The target is a bacterial protein of the dihydrodipicolinate synthase family. Its site is a patch of helices and connecting loops, with hydrophobic side chains bordered by charged ones. The binder is a helical miniprotein of 68 residues.

Target sequence: MPILPPRGLIGALVTPLDNECNIDKPGIKTLLEYTIENLHGVLIGAGDIGEGFVLSDQKRVELIKAGMEMVNGRIPLFLNITGDTETRTGENIAYVERIKGELDYKGDIFLSDCPLWYHSNKDLPDLYVEFGRLTPLPFVLCNNPYLIIELQAHLKRKNIRTNVLKKLSKNEQIVGIMHVGELRRAMNYTRAVRDRRDFRIYDGNELDFLGNPSLDGVVAKGANILPREWRAITESSINPKEMLKDEPTYYTDLWKTGQMLKFLHEAYMSNPTAIIKLALKLMGRIGSSVVAEDTPAITPDQESRIYNLLVEYELI

Starting binder sequence: MIDFFIYFLLYRFLRAVFGDGPDSEEKIKKFAEEAFKNLPPDPTDEQVEEFFKRLLNSEEFQYYKRNR

The predicted pose of the binder on its target:
């Protein structure tokens, strides 16, 4: 029986790169040291924020190994395996299995996959039966129509259909979904998988989670910068007794924390990978803010906005 | 209007106080409408603190505390 992923805060970390666009292992270590105490799980190599869609195979394999070595079993590790084809995704699964064996890795691993990046809704259940022959590790789906819409010039499919998710949920090796998008679709997904007690639905939309924390947790890019604050908000959501404190300052402080997270999100939302890396460099947490070549440049206004917010929050 | 985050803090508070029964939704709605009359759409820190002080001193919460 596969393990169940955690409720709460999943930190979707950037992938530190050095000035030659190679994996910056010291940067990964420092970022993890800054964040890991406050995370219920960590997502490494996510397609967009972790640049997983554009890393070469060799860099992806290096990142998988670095992630296992540096997390070292301390918290659940979510590893993005999405390749540009079904075959390449299967190869990434095999690499995770090989590296897990080489390291004798004892921690919990969840394989994160955005199947519509390379496959249609048709026959998705069969796809994961085939992937299940490559590994006993559990899968967590990623549904992100914004990424698929960005590919619209070349692809047509946007969301995992609700009836397809219902079929997928009958595979016990699939243990959750990270949904970026409308809350109404997340509610439909919740209904579709209602017969699975061991299935997580995470909110990949930070602003929606701050306004309506009704899911099993959040996949937060902002946790790169304000992990303690994201933990406090997430704990208040997943532990209902936190809302019954007989202390007015508790609620005021929680409200201020939510405002901090909202304004931070607004500062990076237009170019999250680049702006978050710049912030981390300014904070002294990573040595370089290098991004993949096709990432939009940060404008002077974006740079000023994040800089001023970091000063205001006393992070620099 | 009213900050979504304050709205969700209040709603979760009221769920804890009034419970999840079929009649609780109407009580929550009426309480929330009355509570928000005293909170401007862009409140100061002090106004937010006073808002929660009123909630914690409300007859409904004090009754819940005594009878939980």
């Amino acid at each position: 029986m596969p393990i169940l992923p955690p409720r709460g805060l999943i930190g979707a970390l950037v992938t530190p790169l050095d000035n030659e666009c190679n994996i910056d292992k010291p940067g990964i270590k420092t970022l993890l040291e800054y964040t890991i105490e406050n995370l219920h799980g960590v997502l490494i190599g996510a397609g967009d924020i972790g640049e997983g869609f554009v890393l070469s195979d060799q860099k992806r394999v290096e990142l998988i190994k670095a992630g296992m070595e540096m997390v070292n079993g301390r918290i659940p590790l979510f590893l993005n395996i999405t390749g540009d084809t079904e075959t390449r995704t299967g190869e990434n699964i095999a690499y995770v299995e090989r590296i897990k064996g080489e390291l004798d890795y004892k921690g919990d691993i969840f394989l994160s996959d955005c199947p519509l990046w390379y496959h249609s809704n048709k026959d998705l259940p069969d796809l994961y039966v085939e992937f299940g022959r490559l590994t006993p590790l559990p899968f967590v789906l990623c549904n992100n129509p914004y990424l698929i819409i960005e590919l619209q010039a070349h692809l047509k499919r946007k969301n995992i259909r609700t009836n397809v998710l219902k079929k997928l949920s009958k595979n016990e090796q699939i243990v959750g979904i990270m949904h970026v998008g409308e809350l109404r679709r997340a509610m439909n997904y919740t209904r579709a998988v209602r017969d699975r007690r061991d299935f997580r639905i995470y909110d990949g939309n930070e602003l929606d989670f701050l306004g309506n924390p009704s899911l099993d947790g959040v996949v937060a890019k902002g946790a790169n910068i304000l992990p303690r604050e994201w933990r406090a908000i997430t704990e208040s959501s997943i532990n209902p007794k936190e809302m019954l404190k007989d202390e007015p300052t508790y609620y005021t402080d929680l409200w201020k924390t939510g405002q901090m997270l909202k304004f931070l999100h607004e500062a990076y939302m237009s170019n999250p990978t680049a702006i978050i890396k710049l912030a981390l460099k300014l904070m002294g947490r990573i040595g370089s803010s290098v991004v993949a070549e096709d990432t939009p440049a940060i404008t002077p206004d974006q740079e000023s906005r994040i800089y001023n917010l970091l000063v205001e929050y006393e992070l620099i | 209007m009213i900050d979504f985050f304050i709205y969700f803090l209040l709603y979760r508070f009221l769920r804890a106080v009034f419970g999840d029964g079929p009649d609780s939704e109407e009580k929550i709605k009426k309480f929330a409408e009355e509570a928000f009359k005293n909170l401007p759409p862009d409140p100061t820190d002090e106004q937010v603190e006073e808002f929660f002080k009123r909630l914690l001193n409300s007859e409904e919460f004090q009754y819940y505390k005594r009878n939980r």

Every structure and effect described here comes from computational prediction, not from measurement.

At the start, the binder's first helix lies against target residues including Leu210, Met243, Leu254 and Trp255. Its third helix meets the stretch from Asp246 to Lys256, and its fourth reaches Leu244 and Asp246. Each round alters the working design, which is replaced only when a variant is predicted to bind better.

The first round changes binder leucine 9 to lysine, and the modelled interaction gets weaker. Leu9 rests against the target's Met243 and Leu254, whereas the lysine variant cannot be placed reliably on the target. Burying a charge among nonpolar side chains is a likely cost. Leucine stays.

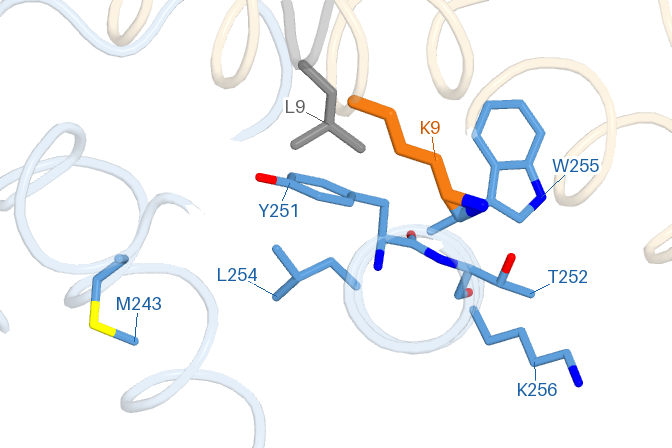
Leucine 9 to lysine near Met243, Leu254 and Trp255, with the old side chain in gray, the new one in orange and target residues in blue. Each close-up shows one of several predicted models, with close polar atoms joined by dashes; only those that persist from model to model count as bonds in the text.

With binder phenylalanine 52 changed to tyrosine, predicted affinity falls. Phe52, on the third helix, leans on the target's Tyr251. The variant's placement is uncertain, so we can only suppose that the added hydroxyl is hard to accommodate.

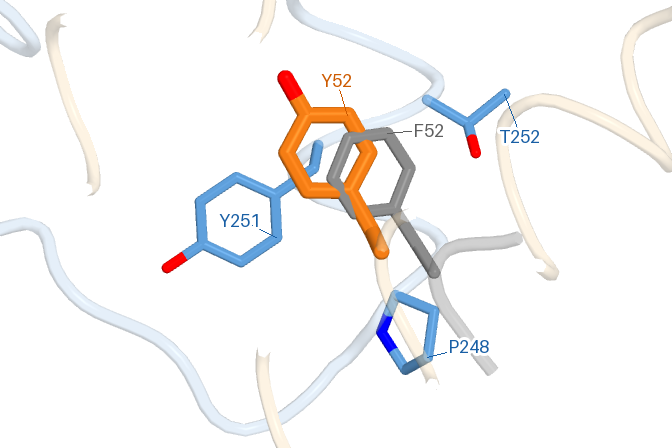
Phenylalanine 52 to tyrosine, with the target's Pro248, Tyr251 and Thr252.

The next round pairs two binder mutations, phenylalanine 8 to leucine and valine 48 to isoleucine, and is predicted to bind worse. Originally Phe8 covers the target's Gly211 and Pro213, while Val48 touches Trp255. Both replacements remain hydrophobic, yet no dependable arrangement of the complex emerges. We cannot tell which is responsible, and neither is kept.

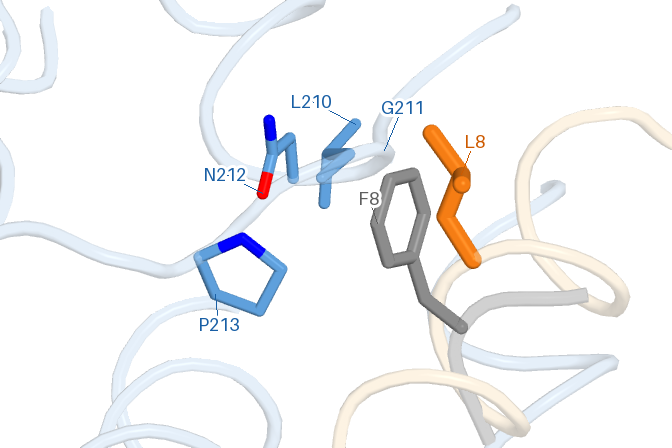
Phenylalanine 8 to leucine, beside target residues Leu210 through Pro213.

Changing binder aspartate 45 to tryptophan makes predicted binding weaker. Asp45, on the third helix, forms a salt bridge with the target's Lys256. Tryptophan cannot supply that negative charge and adds considerable bulk, either of which could explain why the variant has no well-defined position on the target.

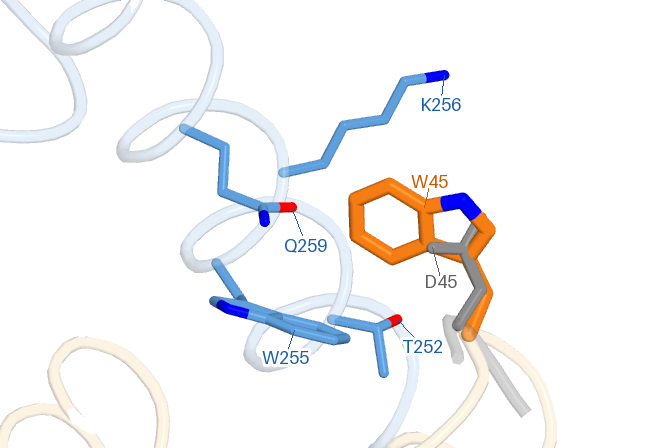
Aspartate 45 to tryptophan, near the target's Trp255, Lys256 and Gln259.

Binder lysine 53 to arginine leaves predicted affinity about the same. Both side chains are long and positive, and both lie against the target's Pro248. Contacts shuffle along the binder's first helix, where Leu9 trades the target's Met243 for Trp255, but with no clear net benefit. The working design retains lysine.

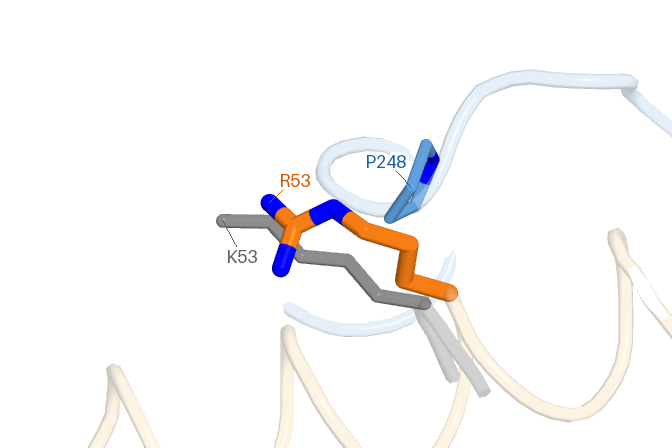
Lysine 53 to arginine, next to the target's Pro248.

When binder phenylalanine 52 becomes glycine, the design is predicted to bind more weakly, and its placement is again unreliable. Glycine removes the ring that met the target's Tyr251 and also tends to destabilize helices. Together with the tyrosine result, this suggests a preference for a large, wholly nonpolar side chain.

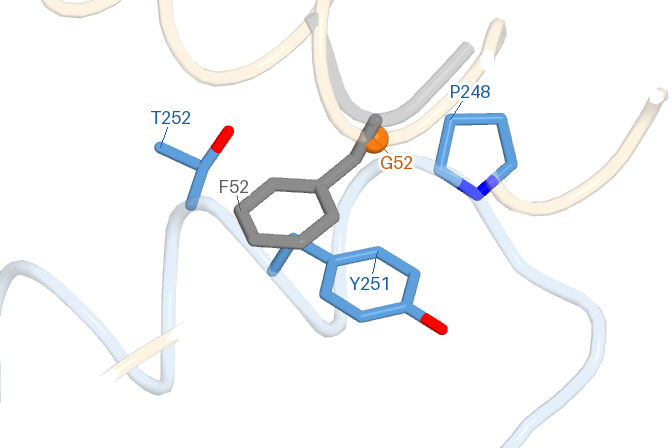
Phenylalanine 52 to glycine, with the target's Pro248, Tyr251 and Thr252.

Binder phenylalanine 8 to serine strengthens the modelled interaction. Serine gives up the ring's contact with the target's Pro213, still touches Gly211, and adds a hydrogen bond to the backbone of Leu210. Nearby, binder Arg12 now rests on Pro213, exchanging its hydrogen bond to that residue's backbone for one to Ser236. A small polar group seems to suit this exposed stretch of backbone. Ser8 joins the working design.

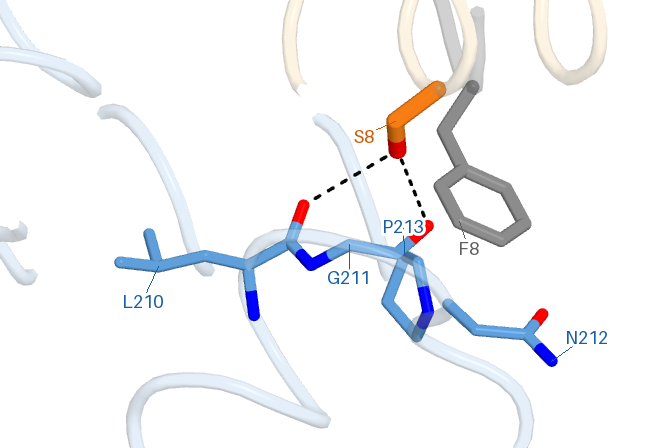
Phenylalanine 8 to serine, beside target residues Leu210 through Pro213.

Next, binder phenylalanine 5 becomes isoleucine, and predicted affinity rises sharply. Phe5, on the first helix, touches the target's Leu210, Ile233, Leu254, Trp255 and Gly258. Isoleucine keeps Leu210, Trp255 and Gly258 but does not reach the others. Lost contacts do not explain a gain, although a smaller hydrophobic side chain may let the helix sit more comfortably. Ile5 is carried forward.

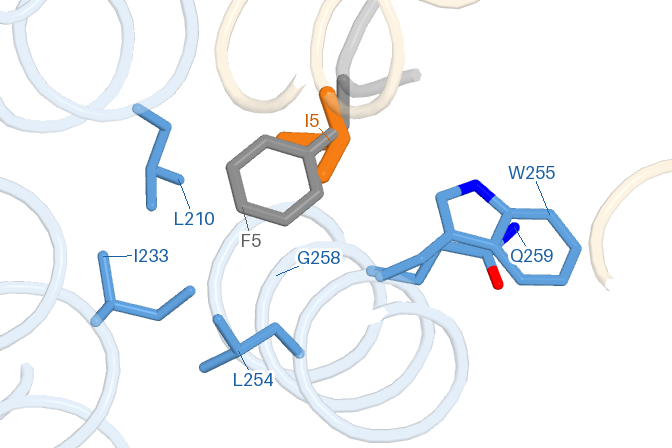
Phenylalanine 5 to isoleucine, among the target's Leu210, Ile233, Leu254, Trp255 and Gly258.

Replacing binder phenylalanine 13 with alanine gives weaker predicted binding. From the first helix, the ring spans the target's Met243, Leu244 and Tyr251, while alanine only grazes Met243 and Tyr251. On the binder's fourth helix, Phe61 and Tyr64 also lose contact with Asp246 and Leu244, respectively, though Lys65 gains a hydrogen bond to the Leu244 backbone. The ring probably fills a hydrophobic space that a methyl group leaves open, and it stays.

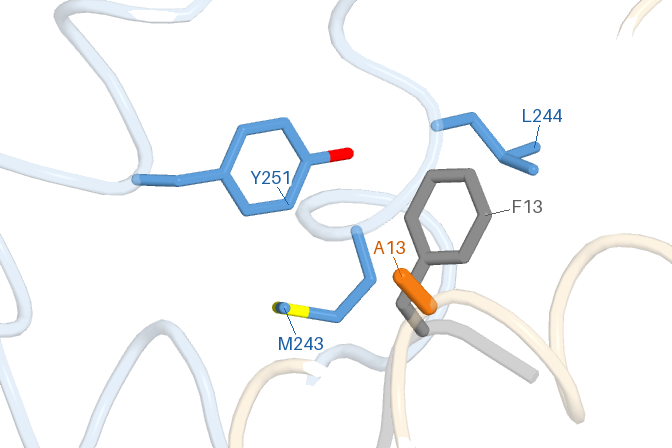
Phenylalanine 13 to alanine, facing the target's Met243, Leu244 and Tyr251.

With binder lysine 53 changed to glutamate, predicted affinity drops. Contact with the target's Pro248 persists, and binder Arg12 even gains a hydrogen bond to Ser237, so the contacts offer no explanation. Charge might: Pro248 follows the acidic Asp246 and Glu247, which could welcome lysine or arginine but repel glutamate.

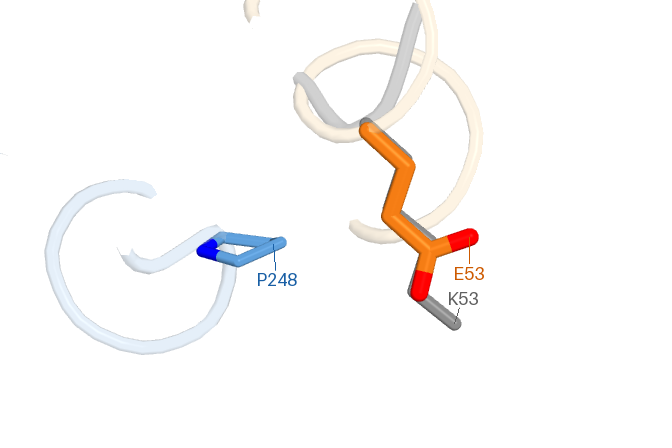
Lysine 53 to glutamate, next to the target's Pro248.

Binder alanine 16 to tryptophan is predicted to bind far worse. Either residue touches the target's Pro240 and Leu244, so the large ring finds no new partner. Meanwhile binder Arg12 loses its contact with Met243, Phe13 with Tyr251, and Phe61 with Asp246. The bulk appears to wedge neighboring parts of the interface apart, and alanine remains.

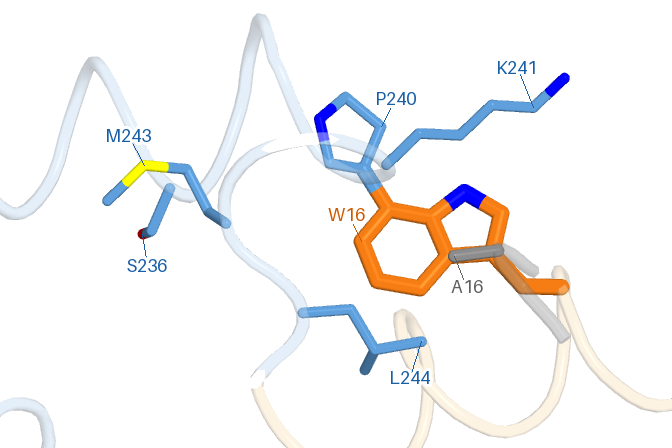
Alanine 16 to tryptophan, near the target's Pro240, Met243 and Leu244.

Another round combines binder phenylalanine 4 to methionine with glutamate 49 to histidine, and the design is predicted to bind more tightly. Met4 meets the target's Gly211 and Lys262, just as the ring did. On the third helix, Glu49 touched Thr252, whereas His49 lies against Pro248 and Thr249. Methionine's flexibility could help, as could removing a negative charge near the acidic loop, but the effects cannot be separated. Both mutations enter the working design.

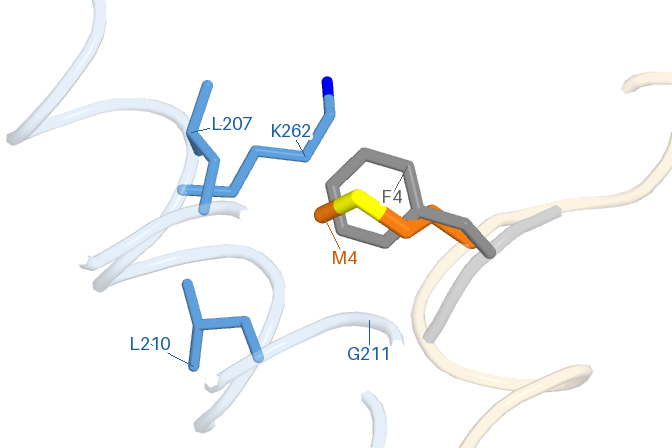
Phenylalanine 4 to methionine, with the target's Leu210, Gly211 and Lys262.

When binder leucine 56 becomes phenylalanine, the modelled interaction gets much weaker. Both residues contact the target's Asp246, Glu247, Pro248 and Tyr251. Some contacts appear elsewhere, including a hydrogen bond from binder His49 to Thr249, but Met4 loses the target's Gly211, and Leu9 and Phe13 both lose Met243. A larger side chain on the third helix may therefore shift how the first helix sits. Leucine is retained.

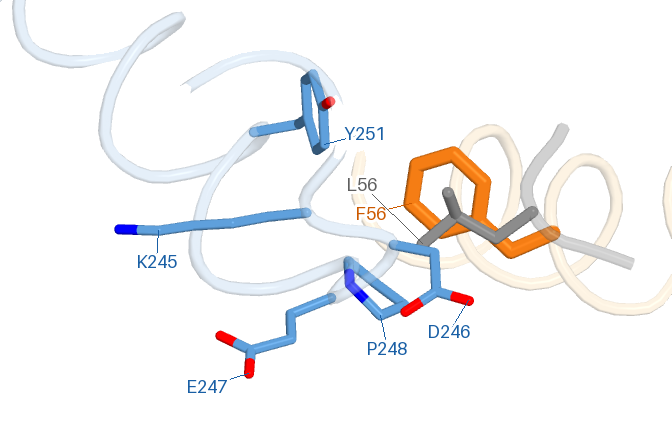
Leucine 56 to phenylalanine, against the target's Asp246, Glu247, Pro248 and Tyr251.

Binder phenylalanine 52 to tyrosine is tried again in the current working design, and predicted affinity falls steeply. This time the contacts can be read: tyrosine keeps the target's Tyr251 and adds Pro248, while binder Phe13 loses Met243. The hydroxyl may crowd the interface or be buried without a partner, which would also fit the earlier round.

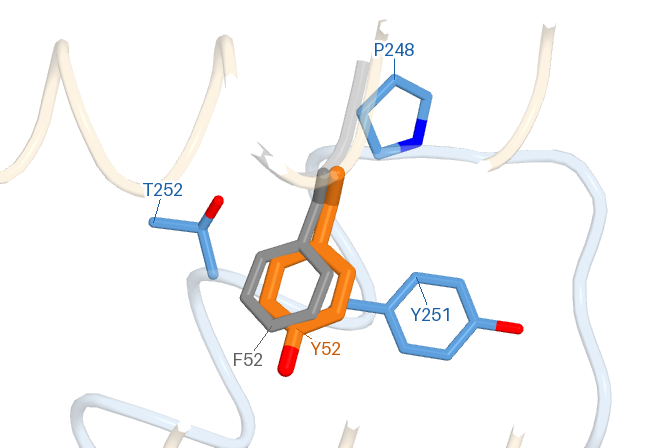
Phenylalanine 52 to tyrosine in the updated binder, with the target's Pro248, Tyr251 and Thr252.

The best design overall carries phenylalanine 4 to methionine, phenylalanine 5 to isoleucine, phenylalanine 8 to serine and glutamate 49 to histidine. It is predicted to bind far better than the starting binder, and its interface is modelled with confidence.

Final binder sequence: MIDMIIYSLLYRFLRAVFGDGPDSEEKIKKFAEEAFKNLPPDPTDEQVHEFFKRLLNSEEFQYYKRNR

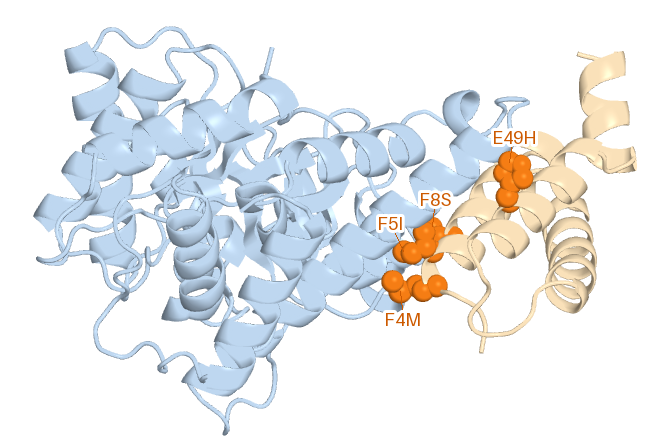
The whole final complex, with the target in pale blue, the binder in pale orange and the side chains that differ from the start as orange spheres.

For this target, the predictions favor a hydrophobic center with carefully sized side chains. On the binder's first helix, that means isoleucine at 5 against the target's Trp255 and Gly258, leucine at 9 against Met243 and Leu254, phenylalanine at 13 against Met243 and Tyr251, and a small residue at 16 beside Leu244. On the third helix, Phe52 and Leu56 cover the target's Tyr251.

Around that center, they favor serine at binder position 8 for the target's Leu210 backbone, aspartate at 45 for Lys256, and lysine or arginine at 53. Met4 and His49 are supported only as a pair. Binder Arg12 hydrogen bonds to Ser236 and Ser237, and Lys65 forms a salt bridge with Asp246, though neither binder position was varied.

The predictions argue against lysine at binder position 9, glutamate at 53, tyrosine at 52, stripping the rings from 13 or 52, and large aromatics at 16, 45 or 56. In these models, a side chain that fits without disturbing its neighbors appears to matter more than one that touches more of the target.